Design review: a minibinder for sporulation protein YqfC

The target is sporulation protein YqfC from Bacillales; the sequence shown may be one domain of it.

Target sequence: MRTSLSRRLRQAVANLMEIPKDAILDLPRITIIGGLQLYVENHKGIVEFTDHRLRLALNQGEMIILGKHLVVKSIFSKEILIEGEIDGIQYVH

Starting binder sequence: SEEMRKLILEMLSLLSQGIEMLDEVADIFEEFAKDESEEMQELIKEYRKVKAEAKPGDEEKKAEMEEILNQMSKVLQELARALDQQ

Structure prediction before any mutation:
């Protein structure tokens, strides 16, 4: 990781976070389809990503998705689609 | 290598939120891609071209930009997996 690139990216993201965008009605919504697809609305970013584990930041706490061959496909506004063999879903806080 | 993985995760996290790629962000992605991925360089160029051609309310161009961002996300995921297998 080049220190200057990571610092510049974090500063660019910080400008976006100065805009008020959190409301109590902006809660995460999770839709599970057949153990192969998972839609998450209103997540706050990806904290960890591997072939077997995806950790998402949420408005309060985090969501951990456990599985195999996990792929993140979505970029709709505040909506993320996860595909793969989904073995488990955990909420942390 | 851990620093690179962290940068890739930060880039992937940003793309996953569906936020329009600002010019400053695109510059950062381009600097990263210069040394790491010819495919990413091409995607950033195409994204900027489509964005420059888009007019307000152009849903076709908006859809094209979203597809390009999805392809960037795929490249970043492949890079992250490659680092995990080392």
């Amino acid at each position: 990781m080049r220190t200057s690139l990571s610092r510049r990216l974090r500063q660019a993201v910080a400008n976006l976070m100065e805009i008020p965008k959190d409301a109590i009605l902006d809660l995460p919504r999770i839709t599970i389809i057949g153990g192969l697809q998972l839609y998450v609305e209103n997540h706050k970013g990806i904290v960890e990503f591997t072939d077997h584990r995806l950790r998402l930041a949420l408005n309060q706490g985090e969501m951990i998705i456990l599985g195999k061959h996990l792929v993140v496909k979505s970029i709709f506004s505040k909506e993320i689609l996860i595909e793969g063999e989904i073995d488990g879903i955990q909420y942390v806080h | 290598s851990e620093e690179m993985r962290k940068l890739i995760l930060e880039m992937l996290s940003l793309l996953s939120q569906g936020i329009e790629m600002l010019d400053e962000v695109a510059d950062i992605f381009e600097e990263f891609a210069k040394d790491e991925s010819e495919e990413m360089q091409e995607l950033i160029k195409e994204y900027r071209k489509v964005k420059a051609e888009a007019k307000p309310g152009d849903e076709e161009k908006k859809a094209e930009m979203e597809e390009i961002l999805n392809q960037m996300s795929k490249v970043l995921q492949e890079l992250a997996r490659a680092l995990d297998q080392q």

The structures and outcomes below all come from a structure prediction model; none was measured in an assay.

The first variant carried three mutations in the binder: L14A and L15F on helix 1, and R81M on helix 4. It showed no clear predicted change, so the starting design remained the running best. L14 had rested against the target's V13, and A14 kept only a light touch there. Residue 15 grazed the target's I75 before and after. R81 had paired its charge with the target's D51 and hydrogen-bonded to the backbone of L70; M81 gave up both and lay against F49 and D51 instead. New contacts from the binder's M21 and E24 may have offset what was lost, but the three mutations cannot be separated.

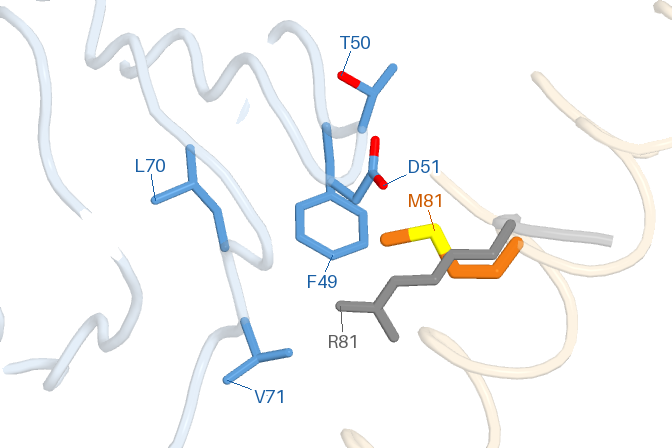
Close-up of R81M, with the old side chain in gray, the new one in orange and the target's F49, T50, D51, L70 and V71 in blue. Each close-up shows one of several predicted models, with close polar atoms joined by dashes; some don't hold up in repeat predictions, and the text doesn't count them.

Next came E10K on helix 1, G18A in the loop after it, and R81K on helix 4. Together they gave a large predicted loss, and the starting design stayed in place. E10 had formed a salt bridge with the target's R10 and a hydrogen bond to S6, G18 had lightly touched I75, F76 and S77, and R81 had held D51. The model gave no trustworthy placement for the new side chains. One likely contributor is E10K, which puts a positive charge where a negative one had faced R10, though nothing here isolates it.

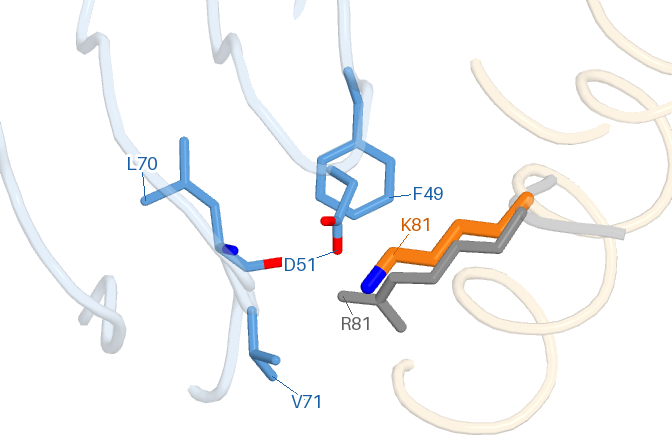
Close-up of R81K, with the variant laid onto the earlier design's pose and the target's F49, D51, L70 and V71 drawn.

The following variant enlarged two helix 1 side chains, L7F and L15W. The result was another large predicted loss, and the running best did not change. L7 had sat against the target's L5 and S6, while L15 only brushed I75. The new pose was too uncertain to read contacts from. Both replacements are bulkier than leucine, so crowding is a reasonable suspicion, but which one caused trouble is unknown.

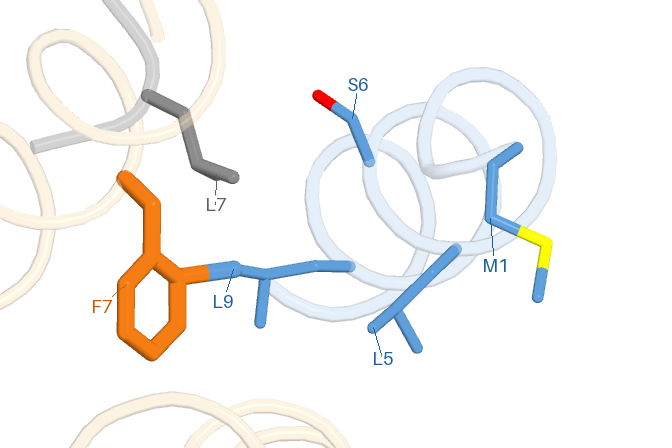
Close-up of L7F, with the target's M1, L5, S6 and L9 drawn.

E3Q, near the start of helix 1, was tried alone. It made no clear predicted difference and was not carried forward. Neither E3 nor Q3 held a steady contact with the target, which fits the flat result. The pose did shift, and L7 lost its contacts with the target's L5 and S6 while E10 lost its hydrogen bond to S6. Losing those contacts cost little in the prediction.

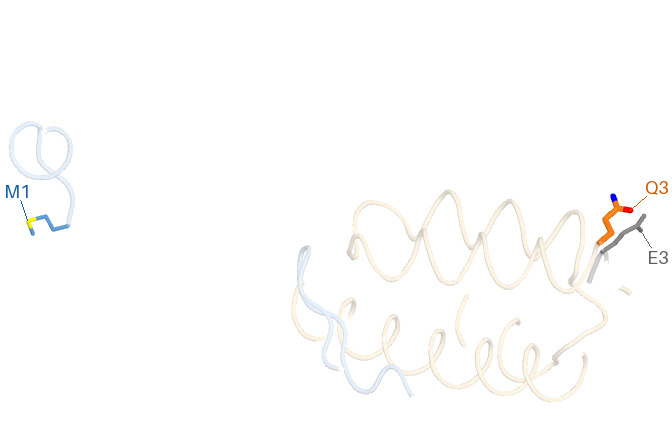
Close-up of E3Q, with the target's M1 drawn.

The next variant combined M4Y on helix 1 with E66Q and K74Y on helix 4. It brought a plain predicted gain and became the running best. M4 and K74 had made no steady contact with the target; Y4 now lay against M1, and Y74 against V71. Residue 66 went from grazing I75 and F76 to grazing S74, and the binder's D84 gained a contact with T50. Tyrosine's aromatic ring can cover nonpolar neighbors such as M1 and V71, which may have helped, but the three mutations share the credit.

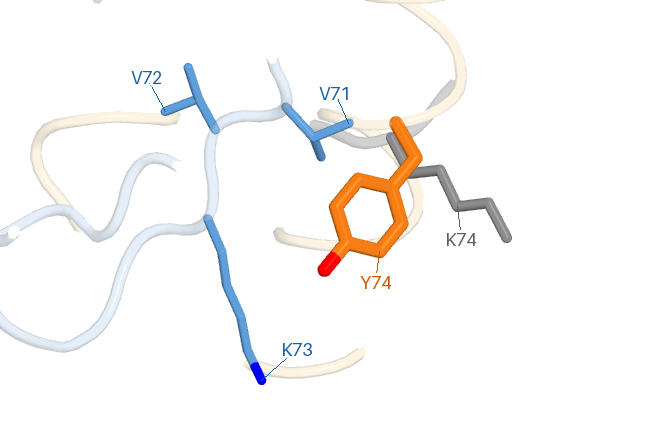
Close-up of K74Y, with the target's V71, V72 and K73 drawn.

On that new background, L12R was tested on helix 1. This single mutation caused a large predicted loss, and the running best was kept. L12 had nestled against the target's I46 and F49, two nonpolar side chains. No reliable pose emerged for R12. The probable reason is that a positive charge replaced a greasy side chain in a greasy spot.

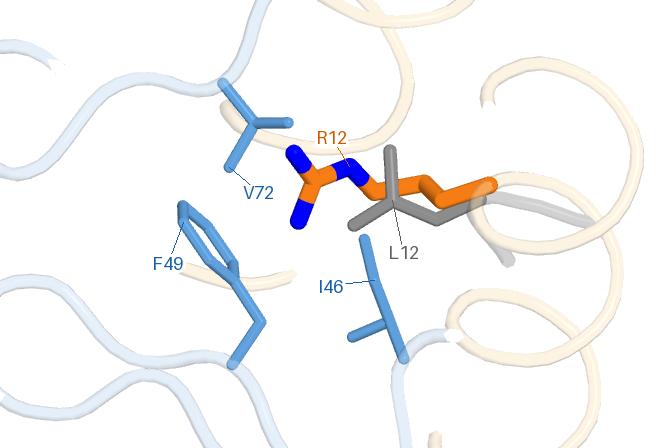
Close-up of L12R, with the variant laid onto the earlier design's pose and the target's I46, F49 and V72 drawn.

A80L, on helix 4, was also made alone. It earned a plain predicted gain and was carried forward. Both A80 and L80 met the target's F49, but leucine is larger and can cover more of that aromatic ring, the likeliest source of the gain. Contacts elsewhere were traded: the binder's R5 hydrogen-bonded to the backbone of F49 and Y4 reached R2, while Y74 left V71 and Q17 lost a backbone hydrogen bond with K78.

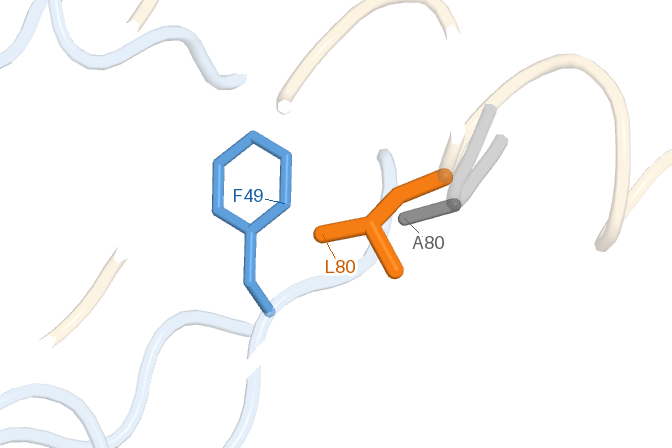
Close-up of A80L, with the target's F49 drawn.

L9I followed, a change of shape on helix 1 with no change in polarity. There was no clear predicted change, and L9 stayed in the running best. L9 had leaned on the target's E48, whereas I9 leaned on F49. The binder's Q17 lost its contact with K44. Two nonpolar side chains of equal size apparently serve about equally well here.

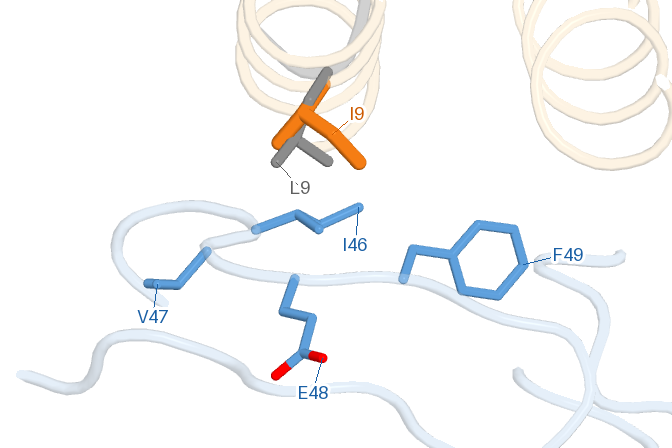
Close-up of L9I, with the target's I46, V47, E48 and F49 drawn.

Two helix 4 mutations then came together: N70Q, and L80A, which restored the starting residue. The pair produced a large predicted loss and was dropped. N70 had touched the target's S74 and hydrogen-bonded to the backbone of I75. Q70 bonded instead to the backbones of V72 and S74 and rested against K73. A80 still met F49, but R5 lost its hydrogen bond to that residue's backbone. Shrinking residue 80 probably contributed, since the reverse change had helped alone; the share due to N70Q is unclear.

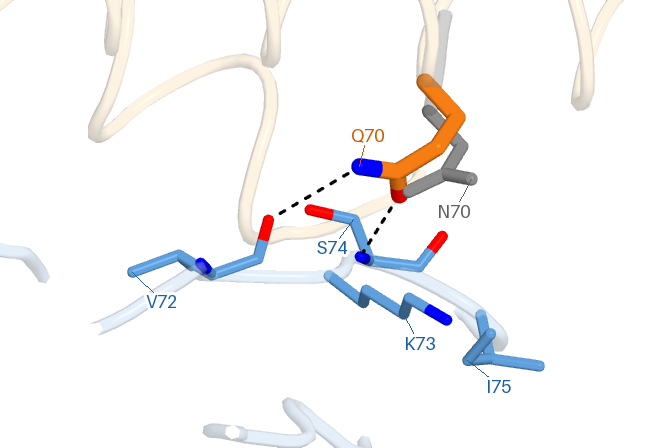
Close-up of N70Q, here made alongside L80A, with the target's V72, K73, S74 and I75 drawn.

N70Q returned in the next variant, this time with R5K on helix 1. The outcome was a plain predicted loss, leaving the running best as it was. R5 had hydrogen-bonded to the backbone of the target's F49, and K5 held no steady contact at all. Q70 again exchanged the backbone of I75 for that of V72 and lay against K73. Glutamine is one carbon longer than asparagine, which may be why it settled on different partners. Either mutation could account for the loss.

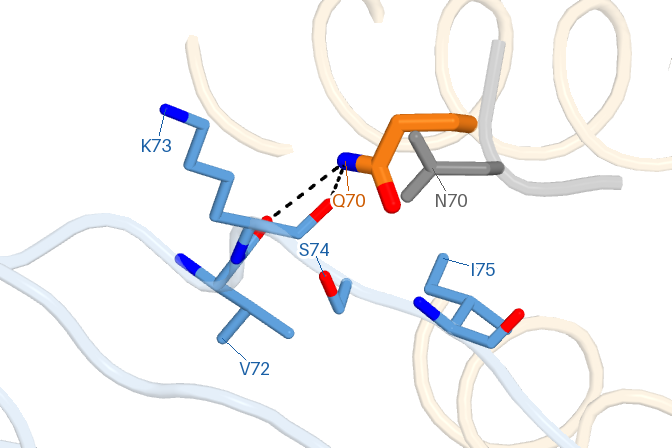
Close-up of N70Q, here made alongside R5K, with the target's V72, K73, S74 and I75 drawn.

E10Q on helix 1 and I19V on helix 2 were tried as a pair. They gave a plain predicted loss and were not kept. E10 had bonded to the target's S6 and formed a salt bridge with R10. Q10 kept the hydrogen bond and stayed beside R10, but without a charge it could not keep the salt bridge. That is a plausible cause, though I19V, which touched nothing on the target before or after, may have mattered inside the binder.

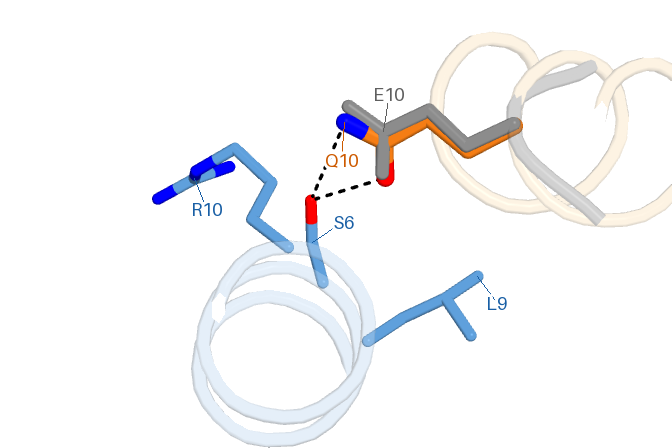
Close-up of E10Q, with the target's S6, L9 and R10 drawn.

L9I was then tried again, now joined by M21H on helix 2. The pair yielded a plain predicted gain and became the running best. I9 met the target's I46 and F49 in place of E48, the binder's S13 gained a contact with G45, and L69 gained one with I75. Since L9I alone had changed little on the same background, the gain seems to depend on M21H or on the combination. Yet neither M21 nor H21 steadily touched the target, so the contacts do not explain it.

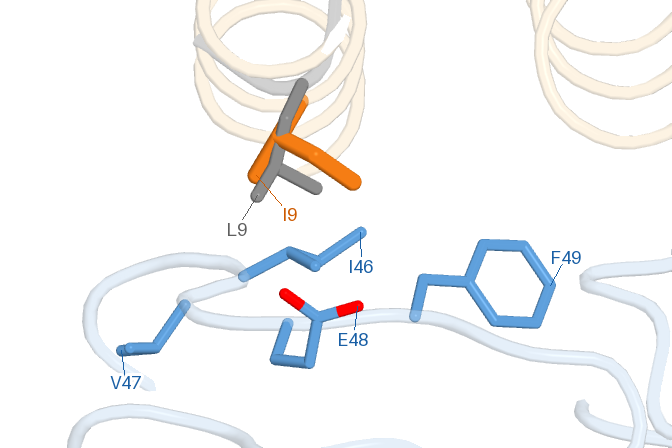
Close-up of L9I, here made alongside M21H, with the target's I46, V47, E48 and F49 drawn.

Q77M, on helix 4, stood alone. It led to a large predicted loss, and Q77 was retained. Q77 had lain against the target's F49 and V72 while its side chain hydrogen-bonded to the backbone of V72. M77 kept both neighbors and added V71, but lost the hydrogen bond. Extra nonpolar contact evidently did not make up for that lost polar link. The pose also shifted, and S13 and Q17 both came away from G45.

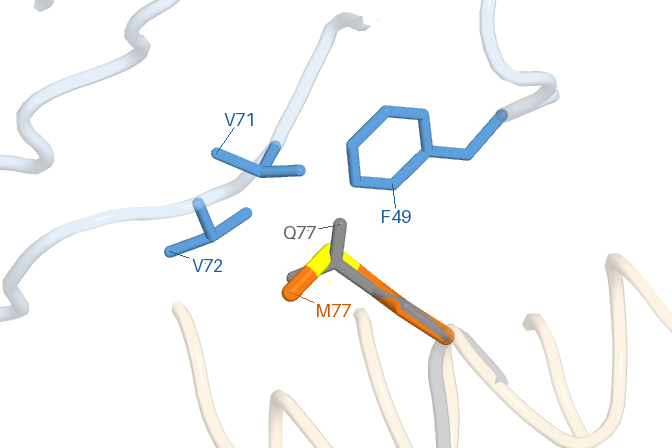
Close-up of Q77M, with the old binder laid onto the new pose and the target's F49, V71 and V72 drawn.

The next variant paired I9L, a return to the starting residue on helix 1, with Y74R on helix 4. It suffered a plain predicted loss, and the running best held. L9 went back from I46 and F49 to E48. Y74 had no steady contact in this background, and R74 only grazed the target's K73. Two positive charges close together are unfavorable, which may have contributed, but the mutations were not separated.

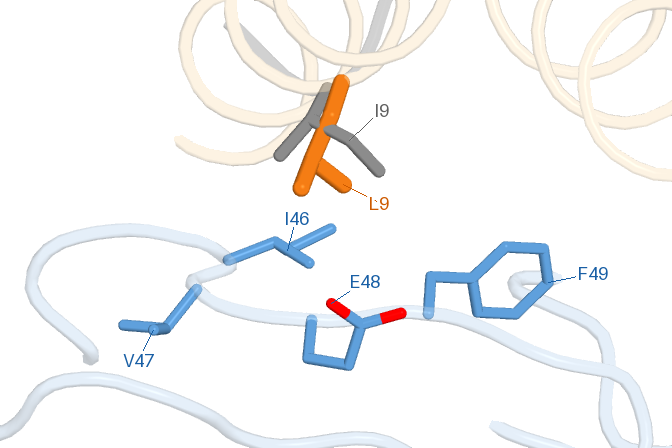
Close-up of I9L, with the old binder laid onto the new pose and the target's I46, V47, E48 and F49 drawn.

R81Q was made by itself on helix 4. The prediction was a plain loss, so R81 stayed. By this stage R81 only skimmed the target's V71, and Q81 had no steady contact. Meanwhile the binder's E3, Y4 and L7 picked up contacts with T3, R2 and L5. The contacts do not explain the loss.

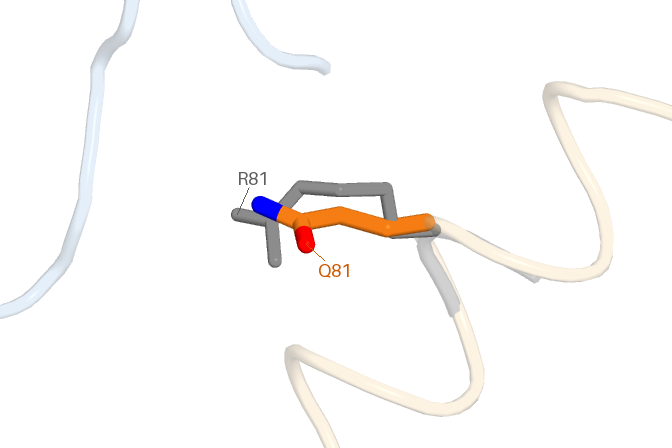
Close-up of R81Q, with the old binder laid onto the new pose; no target residue lies close enough to be drawn.

I9V trimmed one carbon from the helix 1 side chain. No clear predicted change followed, and I9 was kept. I9 had rested firmly against the target's I46 and F49; V9 made only light contact with I46, V47 and E48, and S13 lost its contact with G45. The spot seems to accept nonpolar side chains of slightly different sizes.

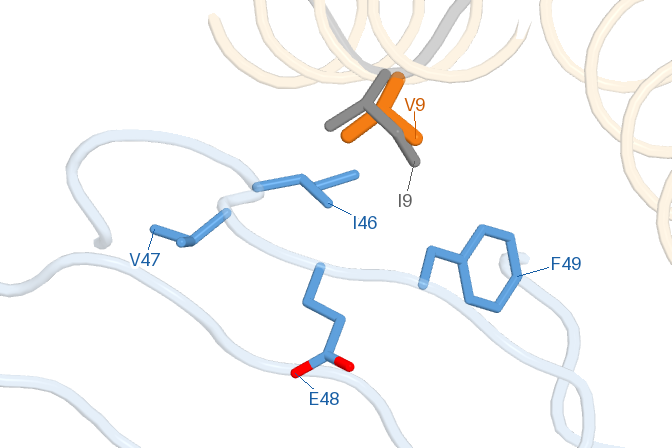
Close-up of I9V, with the target's I46, V47, E48 and F49 drawn.

Three helix 1 mutations came next: R5S, L15F and S16R. They caused a large predicted loss, and none was carried forward. R5 had formed a salt bridge with the target's E48 and a hydrogen bond to the backbone of F49. S16 had touched I46 and hydrogen-bonded through its own backbone to H43, while L15 just grazed I75. The variant's pose was too unreliable to show what replaced them. Serine is too short and uncharged to stand in for arginine, a likely part of the problem, though not an isolated one.

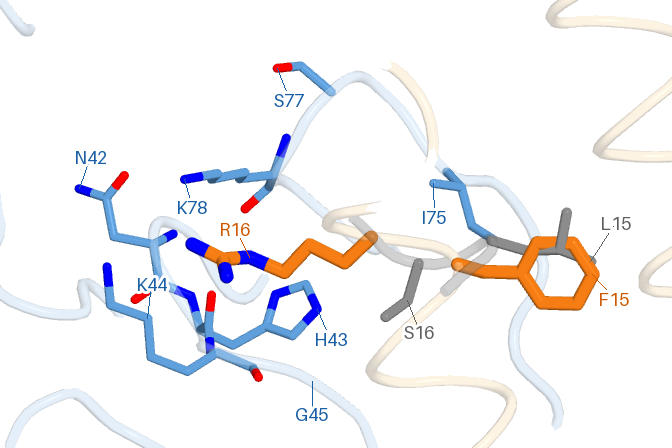
Close-up of S16R and L15F, with the variant laid onto the earlier design's pose and the target's N42, H43, K44, G45, I75, S77 and K78 drawn.

The last variant joined L12I on helix 1 with L80R on helix 4. It showed no clear predicted change, and the running best stood. I12 kept the contact with the target's F49. R80 also stayed against F49, bonded to its backbone, touched T50 and formed a salt bridge with D51. Arginine's long carbon chain can cover a ring while its charge meets an acid, which may be why it matched leucine here. The binder's D84, however, came close to D51, a like charge.

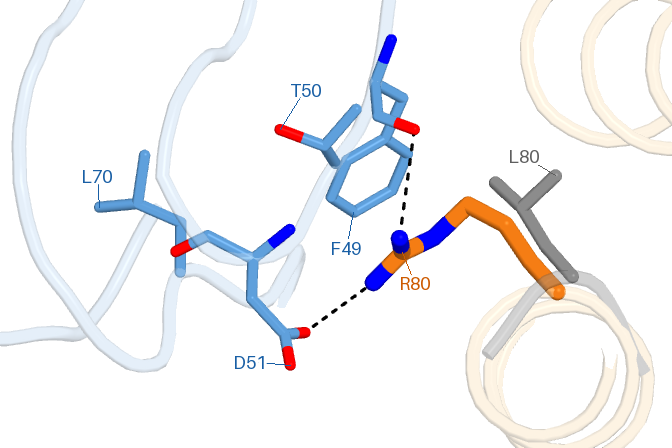
Close-up of L80R, with the target's F49, T50, D51 and L70 drawn.

The overall best is therefore the variant that added L9I and M21H to M4Y, E66Q, K74Y and A80L. Compared with the starting design it represents a large predicted gain, with a confidently modelled interface. Whether it binds in reality is unknown.

Final binder sequence: SEEYRKLIIEMLSLLSQGIEHLDEVADIFEEFAKDESEEMQELIKEYRKVKAEAKPGDEEKKAEMQEILNQMSYVLQELLRALDQQ

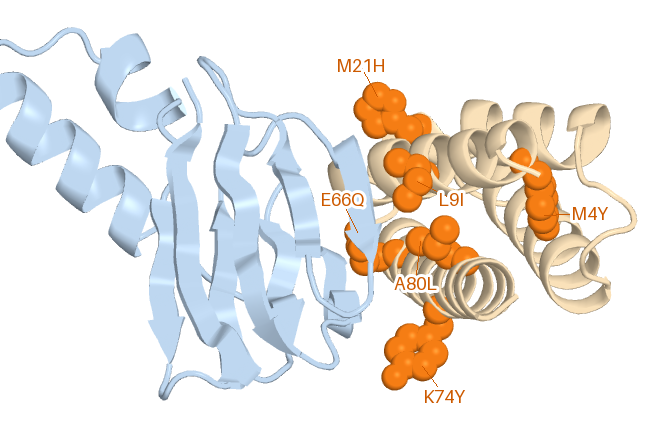
The whole final complex, with the target in pale blue, the binder in pale orange and the side chains that differ from the start shown as orange spheres.

What the predictions favor for this target is a nonpolar patch built around its F49 and I46, framed by polar links to exposed backbone. On helix 1 of the binder, positions 9 and 12 should stay nonpolar: leucine, isoleucine and valine were all tolerated at 9, and isoleucine at 12 did no clear harm alongside L80R, but arginine at 12 did great harm. On helix 4, position 80 needs a side chain long enough to cover F49; leucine is the proven choice within these predictions, arginine looks workable, and alanine is too small.

The polar positions ask for more precision. Q77 should be kept, because it both lies against F49 and V72 and bonds to the backbone of V72. R5, which reaches E48 and the backbone of F49, and N70, which bonds to the backbone of I75, are best left alone, although their replacements were only tested in company. S13 and S16 also sit close to the target's G45, I46 and H43, and a large charged residue at 16 is a risk. Keeping R81 is favored too, for reasons the contacts do not show.

Near the target's R10, a negative charge at binder position 10 is the cautious choice, and a positive one is best avoided. Tyrosines at 4 and 74 and histidine at 21 arrived in successful combinations, so they are worth keeping, but their separate value remains untested.